# Binding a thioesterase domain along an open strand

The edge of a β-strand poses a mixed chemical problem. Its backbone offers hydrogen bonds in a fixed pattern, while its side chains, here both oily and acidic, call for different kinds of neighbor. This site, on a thioesterase domain-containing protein from Oceanospirillales, combines such a strand with nearby loops and helices.

Target sequence: MQERISSREWLERTRTSGDVDAILALVPYAQRIGVSAMIEPQGRLYRLAPQQDNIGNVLLPALHGGVVAAFMETAASLELMLVARAVRLPKVIDFSIDYLRTANLVPTLARCTVLREGRRMANVQVCAWQDDATKPIAMARLHLLLAEPPDVDSDAIASHA

Starting minibinder, 71 residues: MLSKEELLEVVKKVFEKNADKIKEFLGSEKIEMEFEITSEDHIRIRLRGEGGLVYDFEYKEEAAREIVENN

In silico complex, binder last:
């Protein structure tokens, strides 16, 4: 039996259940680049499948490591959807990334820390690594605009670069 | 081996050559690009788009050299 509920109500139920796959399904960009997520006692662990000549390089060929940046941006957005009250993908306002080490053809892992969550803005830090969490390949910090839930239901959850 | 200044110039040329794709990635019809060597000798690229959008990429020298080598 399929009940009709608002996007906000559906999201709140999904957050409560911890159904990460359901949230990921709303972000086709994440699926395209091979992002998955797992809930651990310490929080969410985000995973980027190994990349060769991938979507990130196609979208931003001038920026070597662009798929890692896109992954970390996606992870921050997913984190806010999973643990904050955003009803759609937050809008990135400011994205800073430090590339510390070259990425290899292995999975990349990331964890997010929500440094601040205000009414309209969030500040998220992302740490990405491959084989050794004490040796990150990149660190990013983002400021994101949180959209207020509308009084009228909105089904638009979209990712854009 | 390229100097830091030469490395920055190569990075600058790559970004400028790909401006249209960068606009598409940012979702912005106009962009400003800033290139510098930081006080820590990092290569920094700042992209500014419409609506106050900012993307800031910072590479340690070794990482920046790999960009040039891997094209």
């Amino acid at each position: 039996m399929q009940e009709r509920i608002s996007s906000r109500e559906w999201l709140e139920r999904t957050r409560t259940s911890g159904d990460v796959d359901a949230i990921l399904a709303l972000v086709p960009y994440a699926q395209r680049i091979g992002v998955s997520a797992m809930i651990e006692p310490q929080g969410r662990l985000y995973r980027l499948a190994p990349q060769q000549d991938n979507i990130g390089n196609v979208l931003l060929p001038a920026l070597h490591g662009g798929v890692v940046a896109a992954f970390m941006e996606t992870a921050a957005s997913l984190e806010l959807m999973l643990v904050a009250r955003a009803v759609r993908l937050p809008k990135v306002i400011d994205f800073s990334i430090d590339y510390l080490r070259t990425a290899n053809l292995v999975p990349t892992l990331a964890r997010c820390t929500v440094l601040r969550e205000g009414r309209r803005m969030a500040n998220v830090q992302v740490c990405a690594w491959q084989d050794d969490a004490t040796k990150p390949i990149a660190m990013a910090r983002l400021h994101l605009l949180l959209a207020e839930p509308p009084d009228v239901d909105s089904d638009a959850i979209a990712s854009h670069a | 081996m390229l100097s830091k200044e030469e490395l920055l110039e190569v990075v600058k040329k790559v970004f400028e050559k790909n401006a249209d794709k960068i606009k598409e990635f940012l979702g912005s019809e106009k962009i400003e690009m800033e290139f510098e060597i930081t006080s820590e000798d990092h290569i920094r690229i700042r992209l500014r788009g419409e609506g106050g959008l900012v993307y800031d990429f910072e590479y340690k020298e070794e990482a920046a050299r790999e960009i040039v080598e891997n094209n």

The structures and effects on binding described here are plausible estimates from computation, and none has been measured.

The binder's third strand runs along target residues Ile93 to Tyr99, and its two helices meet the adjoining loops. Each mutant is made from the current lead, the best design so far, and compared with it. Changes carry forward only when a mutant takes the lead.

## The helices and the paired strand

So if I introduce F15V, does binding go down?

Prediction: Yes, it drops sharply. Phe15, in the binder's first helix, rests against target Ala62. With valine there, the binder has no reliable modelled position on the target, so new contacts cannot be read. The large ring may support both the helix and its fit against the loop.

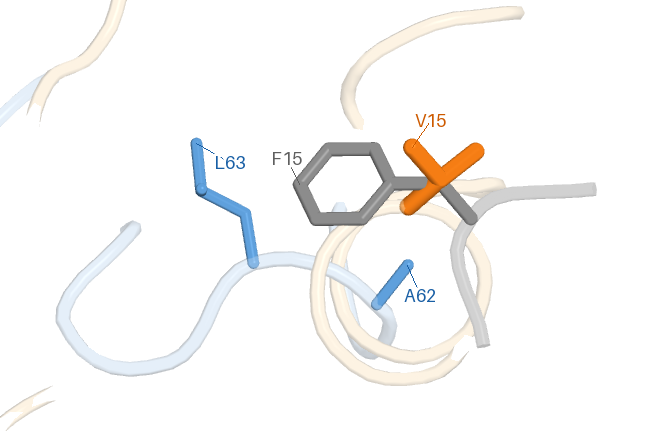
F15V, laid onto the earlier design's pose near target Ala62 and Leu63, with the old side chain gray, the new one orange and target residues blue. The close-ups each come from a single predicted structure, whose polar contacts are dashed; the text follows the consensus of the predictions, so the two can differ.

Hypothetically, would E66D make this binder worse at binding the target or better?

Prediction: Better, and this mutant becomes the current lead. In the binder's second helix, Glu66 touches and hydrogen-bonds to target Thr102. Aspartate does both and also meets target His64, while binder Ala63 settles against target Tyr99. A side chain one carbon shorter may let the helix sit closer.

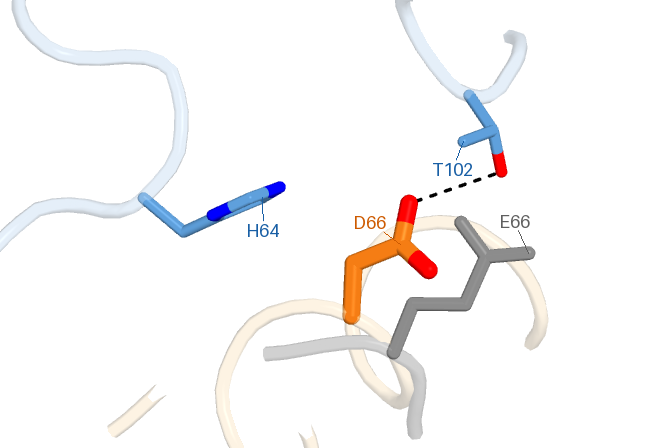
E66D beside target His64 and Thr102.

Gain, loss or no change from L53V?

Prediction: Loss. Leu53, on the binder's third strand, lies against target Ile93, and so does valine. The contacts leave the difference unexplained, though the shorter valine may fill the space less well.

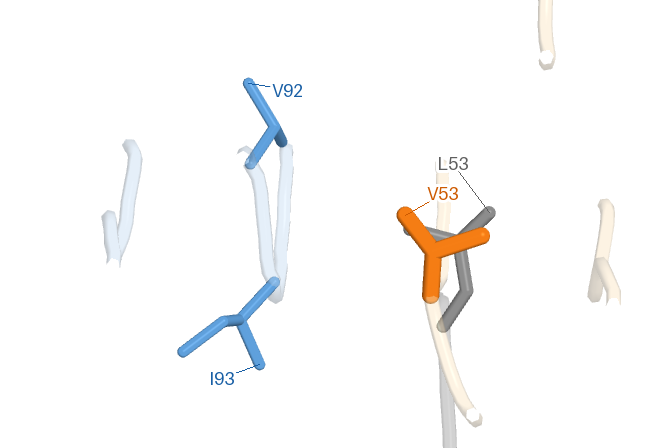
L53V beside target Val92 and Ile93.

Quick sanity check on E58N/K60V/N70K: gain, loss, or wash?

Prediction: Gain, and all three changes join the current lead. The binder's Glu58 puts a negative charge near target Asp98. Neutral Asn58 keeps the strand pairing and adds hydrogen bonds to Asp98 and the backbone of target Ile97. In the following loop, binder Val60 holds lysine's contacts with target Tyr99 and Leu100. Binder Lys70 only grazes the target, where Asn70 rests on target His64. Relief of charge repulsion is a plausible cause, but no change is tested alone.

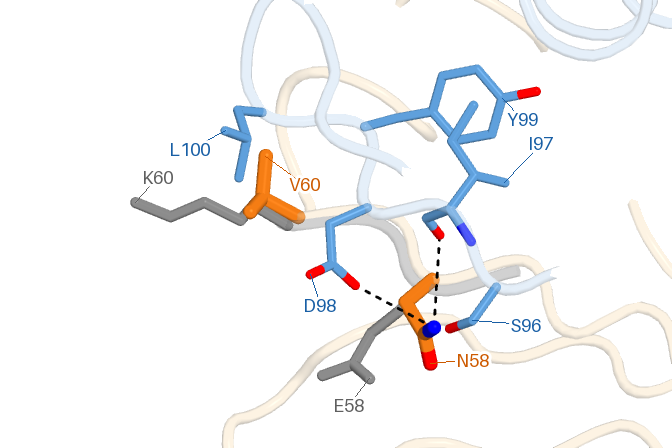
E58N and K60V along target residues Ser96 to Leu100.

So if I go back with D66E, does binding go down?

Prediction: Yes, it drops, so the binder keeps Asp66. Either acid touches target Thr102, but with glutamate, binder Val14 loses contact with target Ala62. The shorter acid is now favored in two backgrounds, perhaps through how it seats the whole binder.

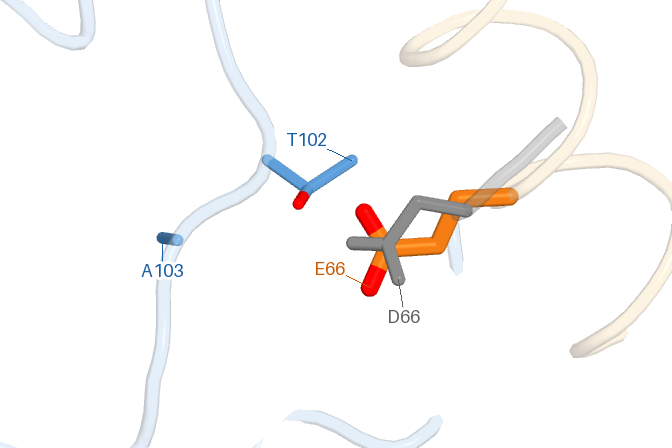
D66E beside target Thr102 and Ala103.

## The strand's side chains and their surroundings

Hypothetically, would Y55H make binding worse or better?

Prediction: Worse. Tyr55, on the binder's third strand, does two jobs: it lies against target Val92 and Phe95, and it hydrogen-bonds to Glu73 on a target helix. Histidine retains only the Phe95 contact, probably because its smaller ring cannot span the same distance.

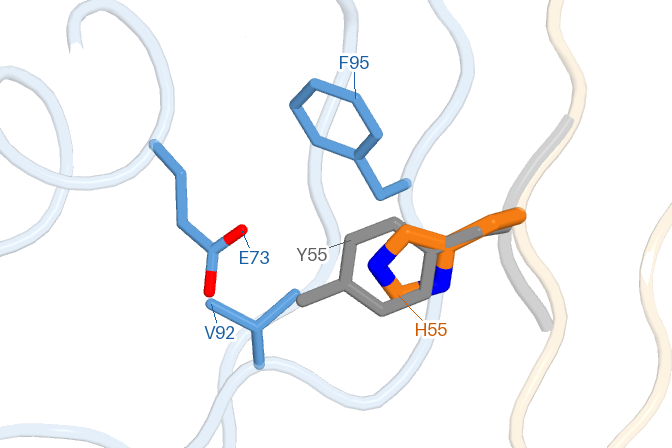
Y55H among target Glu73, Val92 and Phe95.

Gain, loss or no change from E62H?

Prediction: No real change, so the current lead stays. Glu62, in the binder's second helix, only brushes target Thr102. Histidine forms a hydrogen bond to the backbone of target Leu100, and binder Asp66 gains one to Thr102. Such bonds may add little when they merely replace bonds to water.

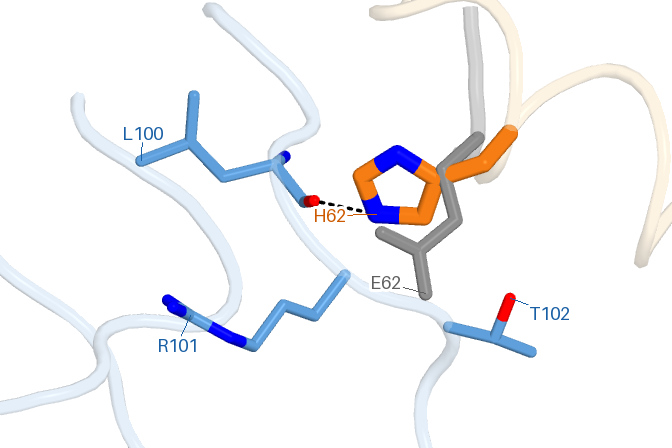
E62H near target Leu100, Arg101 and Thr102.

Quick sanity check on L26I: gain, loss, or wash?

Prediction: Gain, and Ile26 is carried forward. Neither side chain at this position in the binder's first helix makes lasting contact with the target. Its neighbor Phe25, however, now reaches target Ala70. The effect seems indirect, with isoleucine's different branching perhaps adjusting how the helix presents that ring.

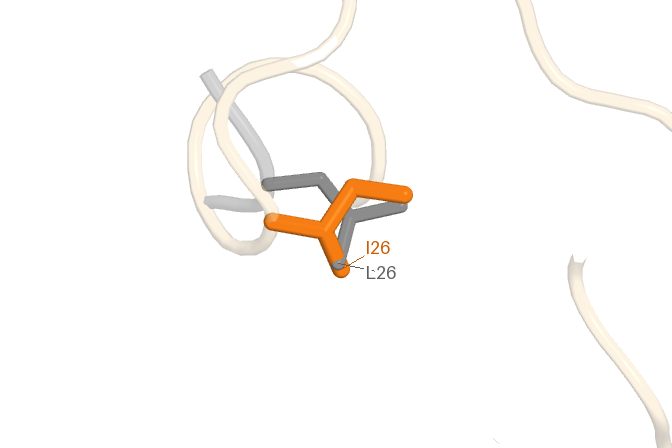
L26I, with no target residue close enough to be drawn.

So if I introduce N58S, does binding go down?

Prediction: No, it holds about steady, and the current lead keeps Asn58. Serine preserves the backbone pairing with target Ile97 and Tyr99 and still touches target Asp98, but lacks asparagine's side-chain hydrogen bonds. Those bonds appear dispensable when the residue is small, polar and uncharged.

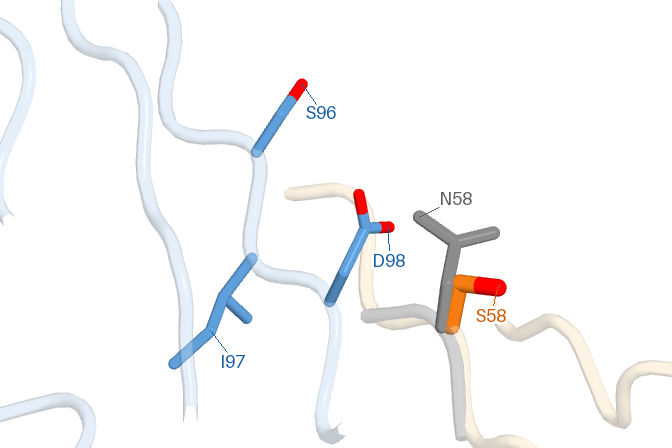
N58S opposite target Ser96, Ile97 and Asp98.

Hypothetically, would K21T/F25V/Y55K leave this binder worse or better?

Prediction: Worse. Binder Lys55 forms a salt bridge with target Glu73 and still meets target Phe95, but gives up tyrosine's contact with target Val92. In the binder's first helix, Val25 keeps target Leu60 and loses target Ala70, while position 21 stays peripheral. Binder Asn58 gains a hydrogen bond to target Ser96. The new polar contacts apparently do not repay the lost aromatic packing, though the changes cannot be weighed separately.

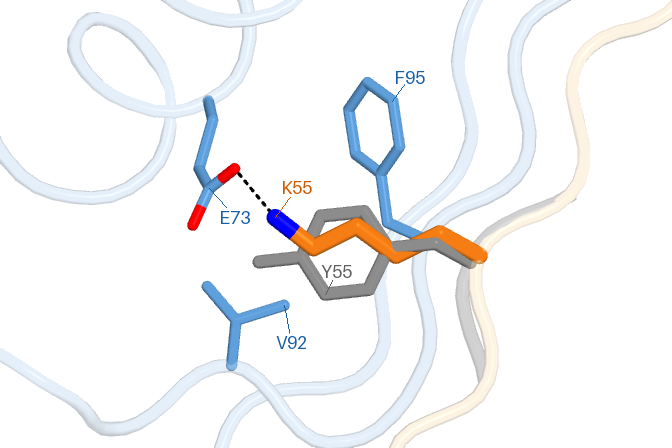
Y55K among target Glu73, Val92 and Phe95.

Gain, loss or no change from L53F/Y55V/I67V?

Prediction: A large loss. Binder Val55 touches target Phe95 but loses target Val92 and the hydrogen bond to target Glu73. Other binder residues gain contacts: Phe53 adds target Val92, Val67 meets target His64, and Asn58 and Asp66 hydrogen-bond to target Ser96 and His64, respectively. Losing tyrosine is a likely contributor, given Y55H, but the bulkier Phe53 or smaller Val67 could also cost something.

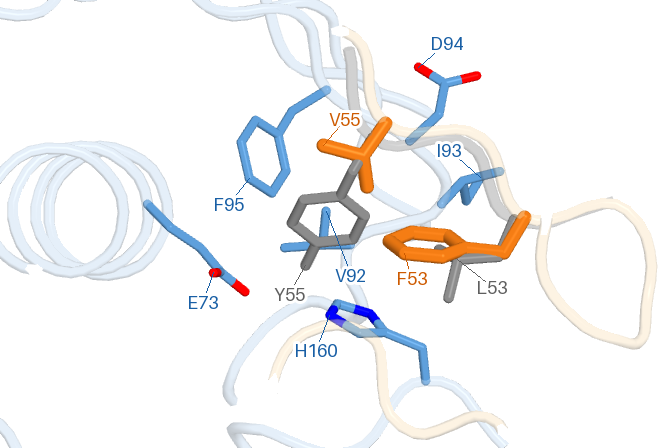
Y55V and L53F near target Glu73, Val92, Ile93 and Phe95.

## The supporting strand and the paired backbone

Quick sanity check on H42L/L47V/K70N: gain, loss, or wash?

Prediction: Gain, making this mutant the current lead. Positions 42 and 47, on the binder's second strand, have no persistent target contact before or after. Restoring binder Asn70 removes lysine's faint touch on target Asp53. Elsewhere, binder Phe25 adds target Ala69, and binder Asn58 hydrogen-bonds to target Ser96. Altered packing within the binder may improve the fit, but the responsible change is unknown.

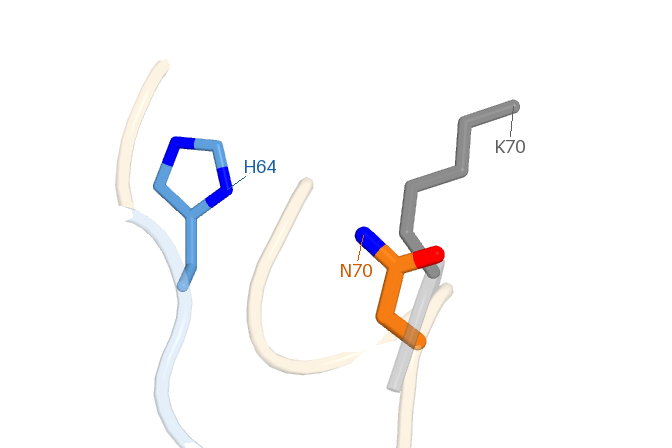
K70N near target His64.

So if I introduce N18E/V54A/F57A, does binding go down?

Prediction: Yes, it drops steeply. The binder's Phe57 lies against target Ile97 and Tyr99, which alanine scarcely reaches. Binder Ala54 pairs with the backbone of target Phe95 but no longer target Ile93, and binder position 18 remains marginal.

The whole binder also shifts. Its Leu53 leaves target Ile93, its Phe25 trades target Ala69 and Ala70 for His64, and its Phe15 and Tyr55 pick up contacts with the target's loop. Removing the ring at 57 may unseat the strand, although that change is not isolated.

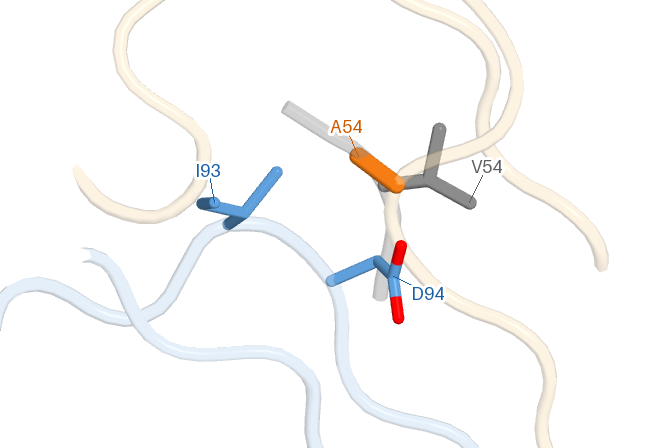
V54A opposite target Ile93 and Asp94.

Hypothetically, would V60Q make binding worse or better?

Prediction: Neither better nor worse, so the binder keeps Val60. Glutamine makes the same backbone hydrogen bond to target Tyr99 and also leans on target Leu100. Lysine does both too, suggesting that this loop position accepts quite different side chains.

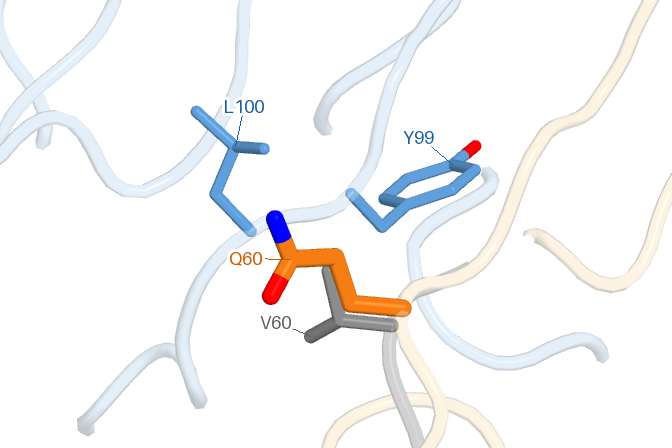
V60Q beside target Tyr99 and Leu100.

Gain, loss or no change from Y55F/D56V/N71H?

Prediction: Loss. Binder Phe55 still covers target Val92 and Phe95 but has no hydroxyl to offer target Glu73. Binder Val56 preserves aspartate's backbone pairing and contact with target Ser96. At the binder's end, His71 loses asparagine's hydrogen bond to the backbone of target Ala62, and binder Asn58 loses its side-chain bond to target Ile97. With the packing retained, the missing hydrogen bonds are the likely cost, in unknown shares.

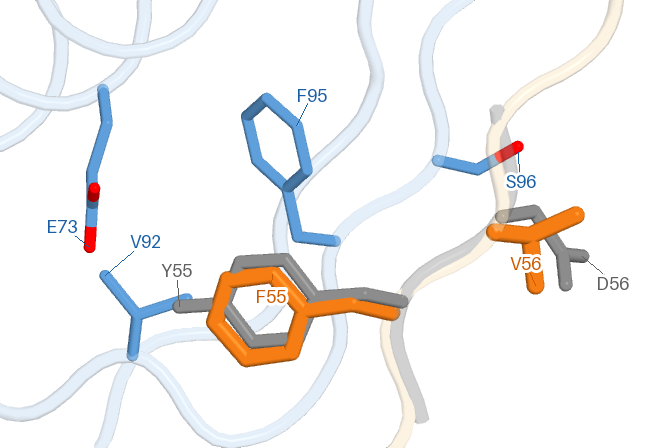
D56V and Y55F near target Glu73, Val92, Phe95 and Ser96.

## The loop-facing rim and the acidic patch

Quick sanity check on N70Q: gain, loss, or wash?

Prediction: Wash, leaving the current lead in place. Asn70, late in the binder's second helix, has no stable partner on the target. The longer glutamine only skims target Asn57 and Leu63, presumably too lightly to matter.

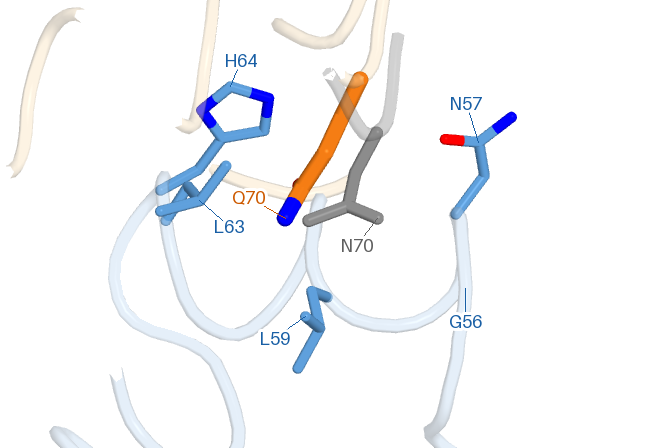
N70Q near target Asn57, Leu63 and His64.

So if I introduce K21Y, does binding go down?

Prediction: No, it stays about level, and the change is not kept. Lys21, in the binder's first helix, rests on target Pro61, whereas tyrosine rests on target Leu60. This looks like an even exchange of nonpolar contacts.

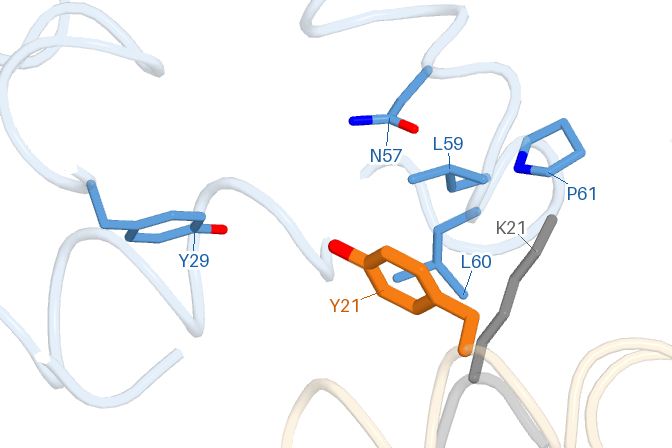
K21Y near target Leu59, Leu60 and Pro61.

Hypothetically, would N58F make this binder worse at binding the target or better?

Prediction: Worse. Phenylalanine maintains the backbone pairing and touches target Asp98, but loses the side-chain hydrogen bonds to target Ser96, Ile97 and Asp98. Serine does without such bonds at no evident cost, so the likelier problem is a bulky, oily ring beside a charged group that favors water.

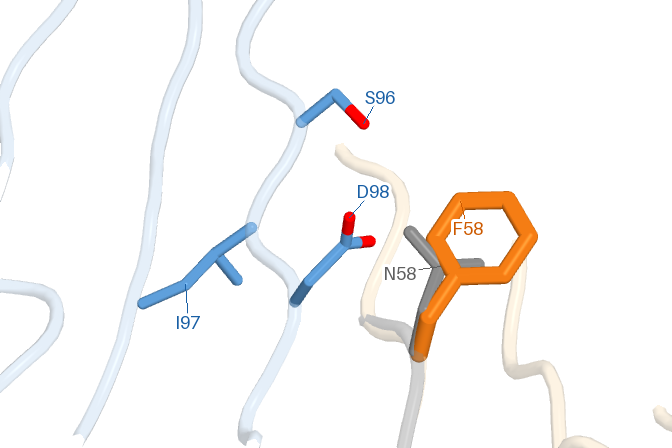
N58F opposite target Ser96, Ile97 and Asp98.

Gain, loss or no change from N18F/F25L/V54A?

Prediction: Loss. The binder's Phe25 spans target Leu59, Ala69 and Ala70, while leucine reaches only Ala70. Binder Phe18 gains contact with target Pro61, and binder Ala54 keeps the backbone pairing with target Ile93 and Phe95. Reduced coverage at position 25 is a reasonable suspect, though either companion change may contribute.

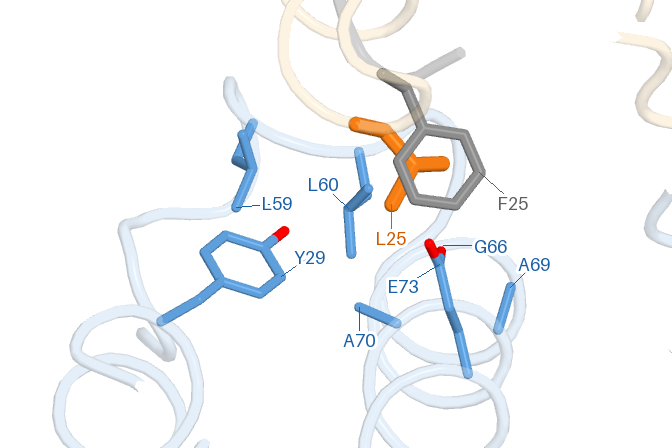
F25L near target Leu59, Leu60, Ala69 and Ala70.

## The interface as a whole

The best design overall is the lead reached with H42L/L47V/K70N. It differs from the start by L26I/H42L/L47V/E58N/K60V/E66D, is predicted to bind far better, and has a confidently modelled interface.

Final sequence: MLSKEELLEVVKKVFEKNADKIKEFIGSEKIEMEFEITSEDLIRIRVRGEGGLVYDFNYVEEAARDIVENN

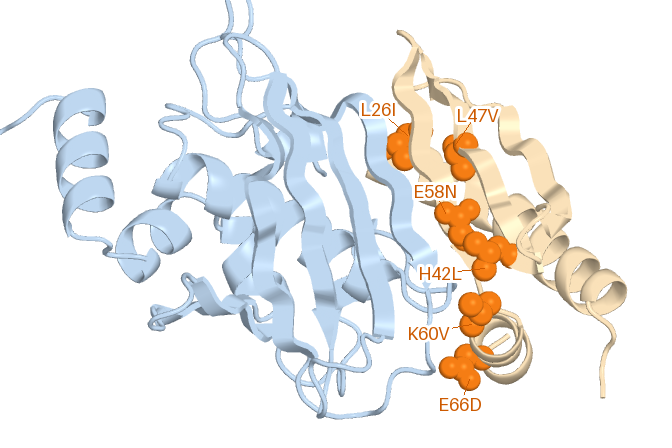
The whole final complex, with the target pale blue, the binder pale orange and side chains that differ from the start shown as orange spheres.

What does this target want from a binder?

The predictions favor a backbone that pairs with target Ile93 to Tyr99 through binder positions 54, 56, 58 and 60, with large side chains in between. Leucine at 53 covers target Ile93, and tyrosine at 55 combines nonpolar packing with a hydrogen bond to target Glu73. Binder Phe57 and Tyr59 both meet target Tyr99, although Phe57 is changed only alongside other residues and Tyr59 is never varied. Opposite target Asp98, position 58 is best served by a small, neutral, polar residue such as asparagine or serine.

On the binder's helices, the predictions favor phenylalanine at 15 and probably at 25, isoleucine next door at 26, and the shorter acid, aspartate, at 66. Positions 21, 60, 62 and 70 tolerate the single changes tried there. The things to avoid, by these predictions, are shrinking the large nonpolar side chains at the interface, replacing the binder's Tyr55, and placing a bulky ring, or probably a negative charge, beside target Asp98.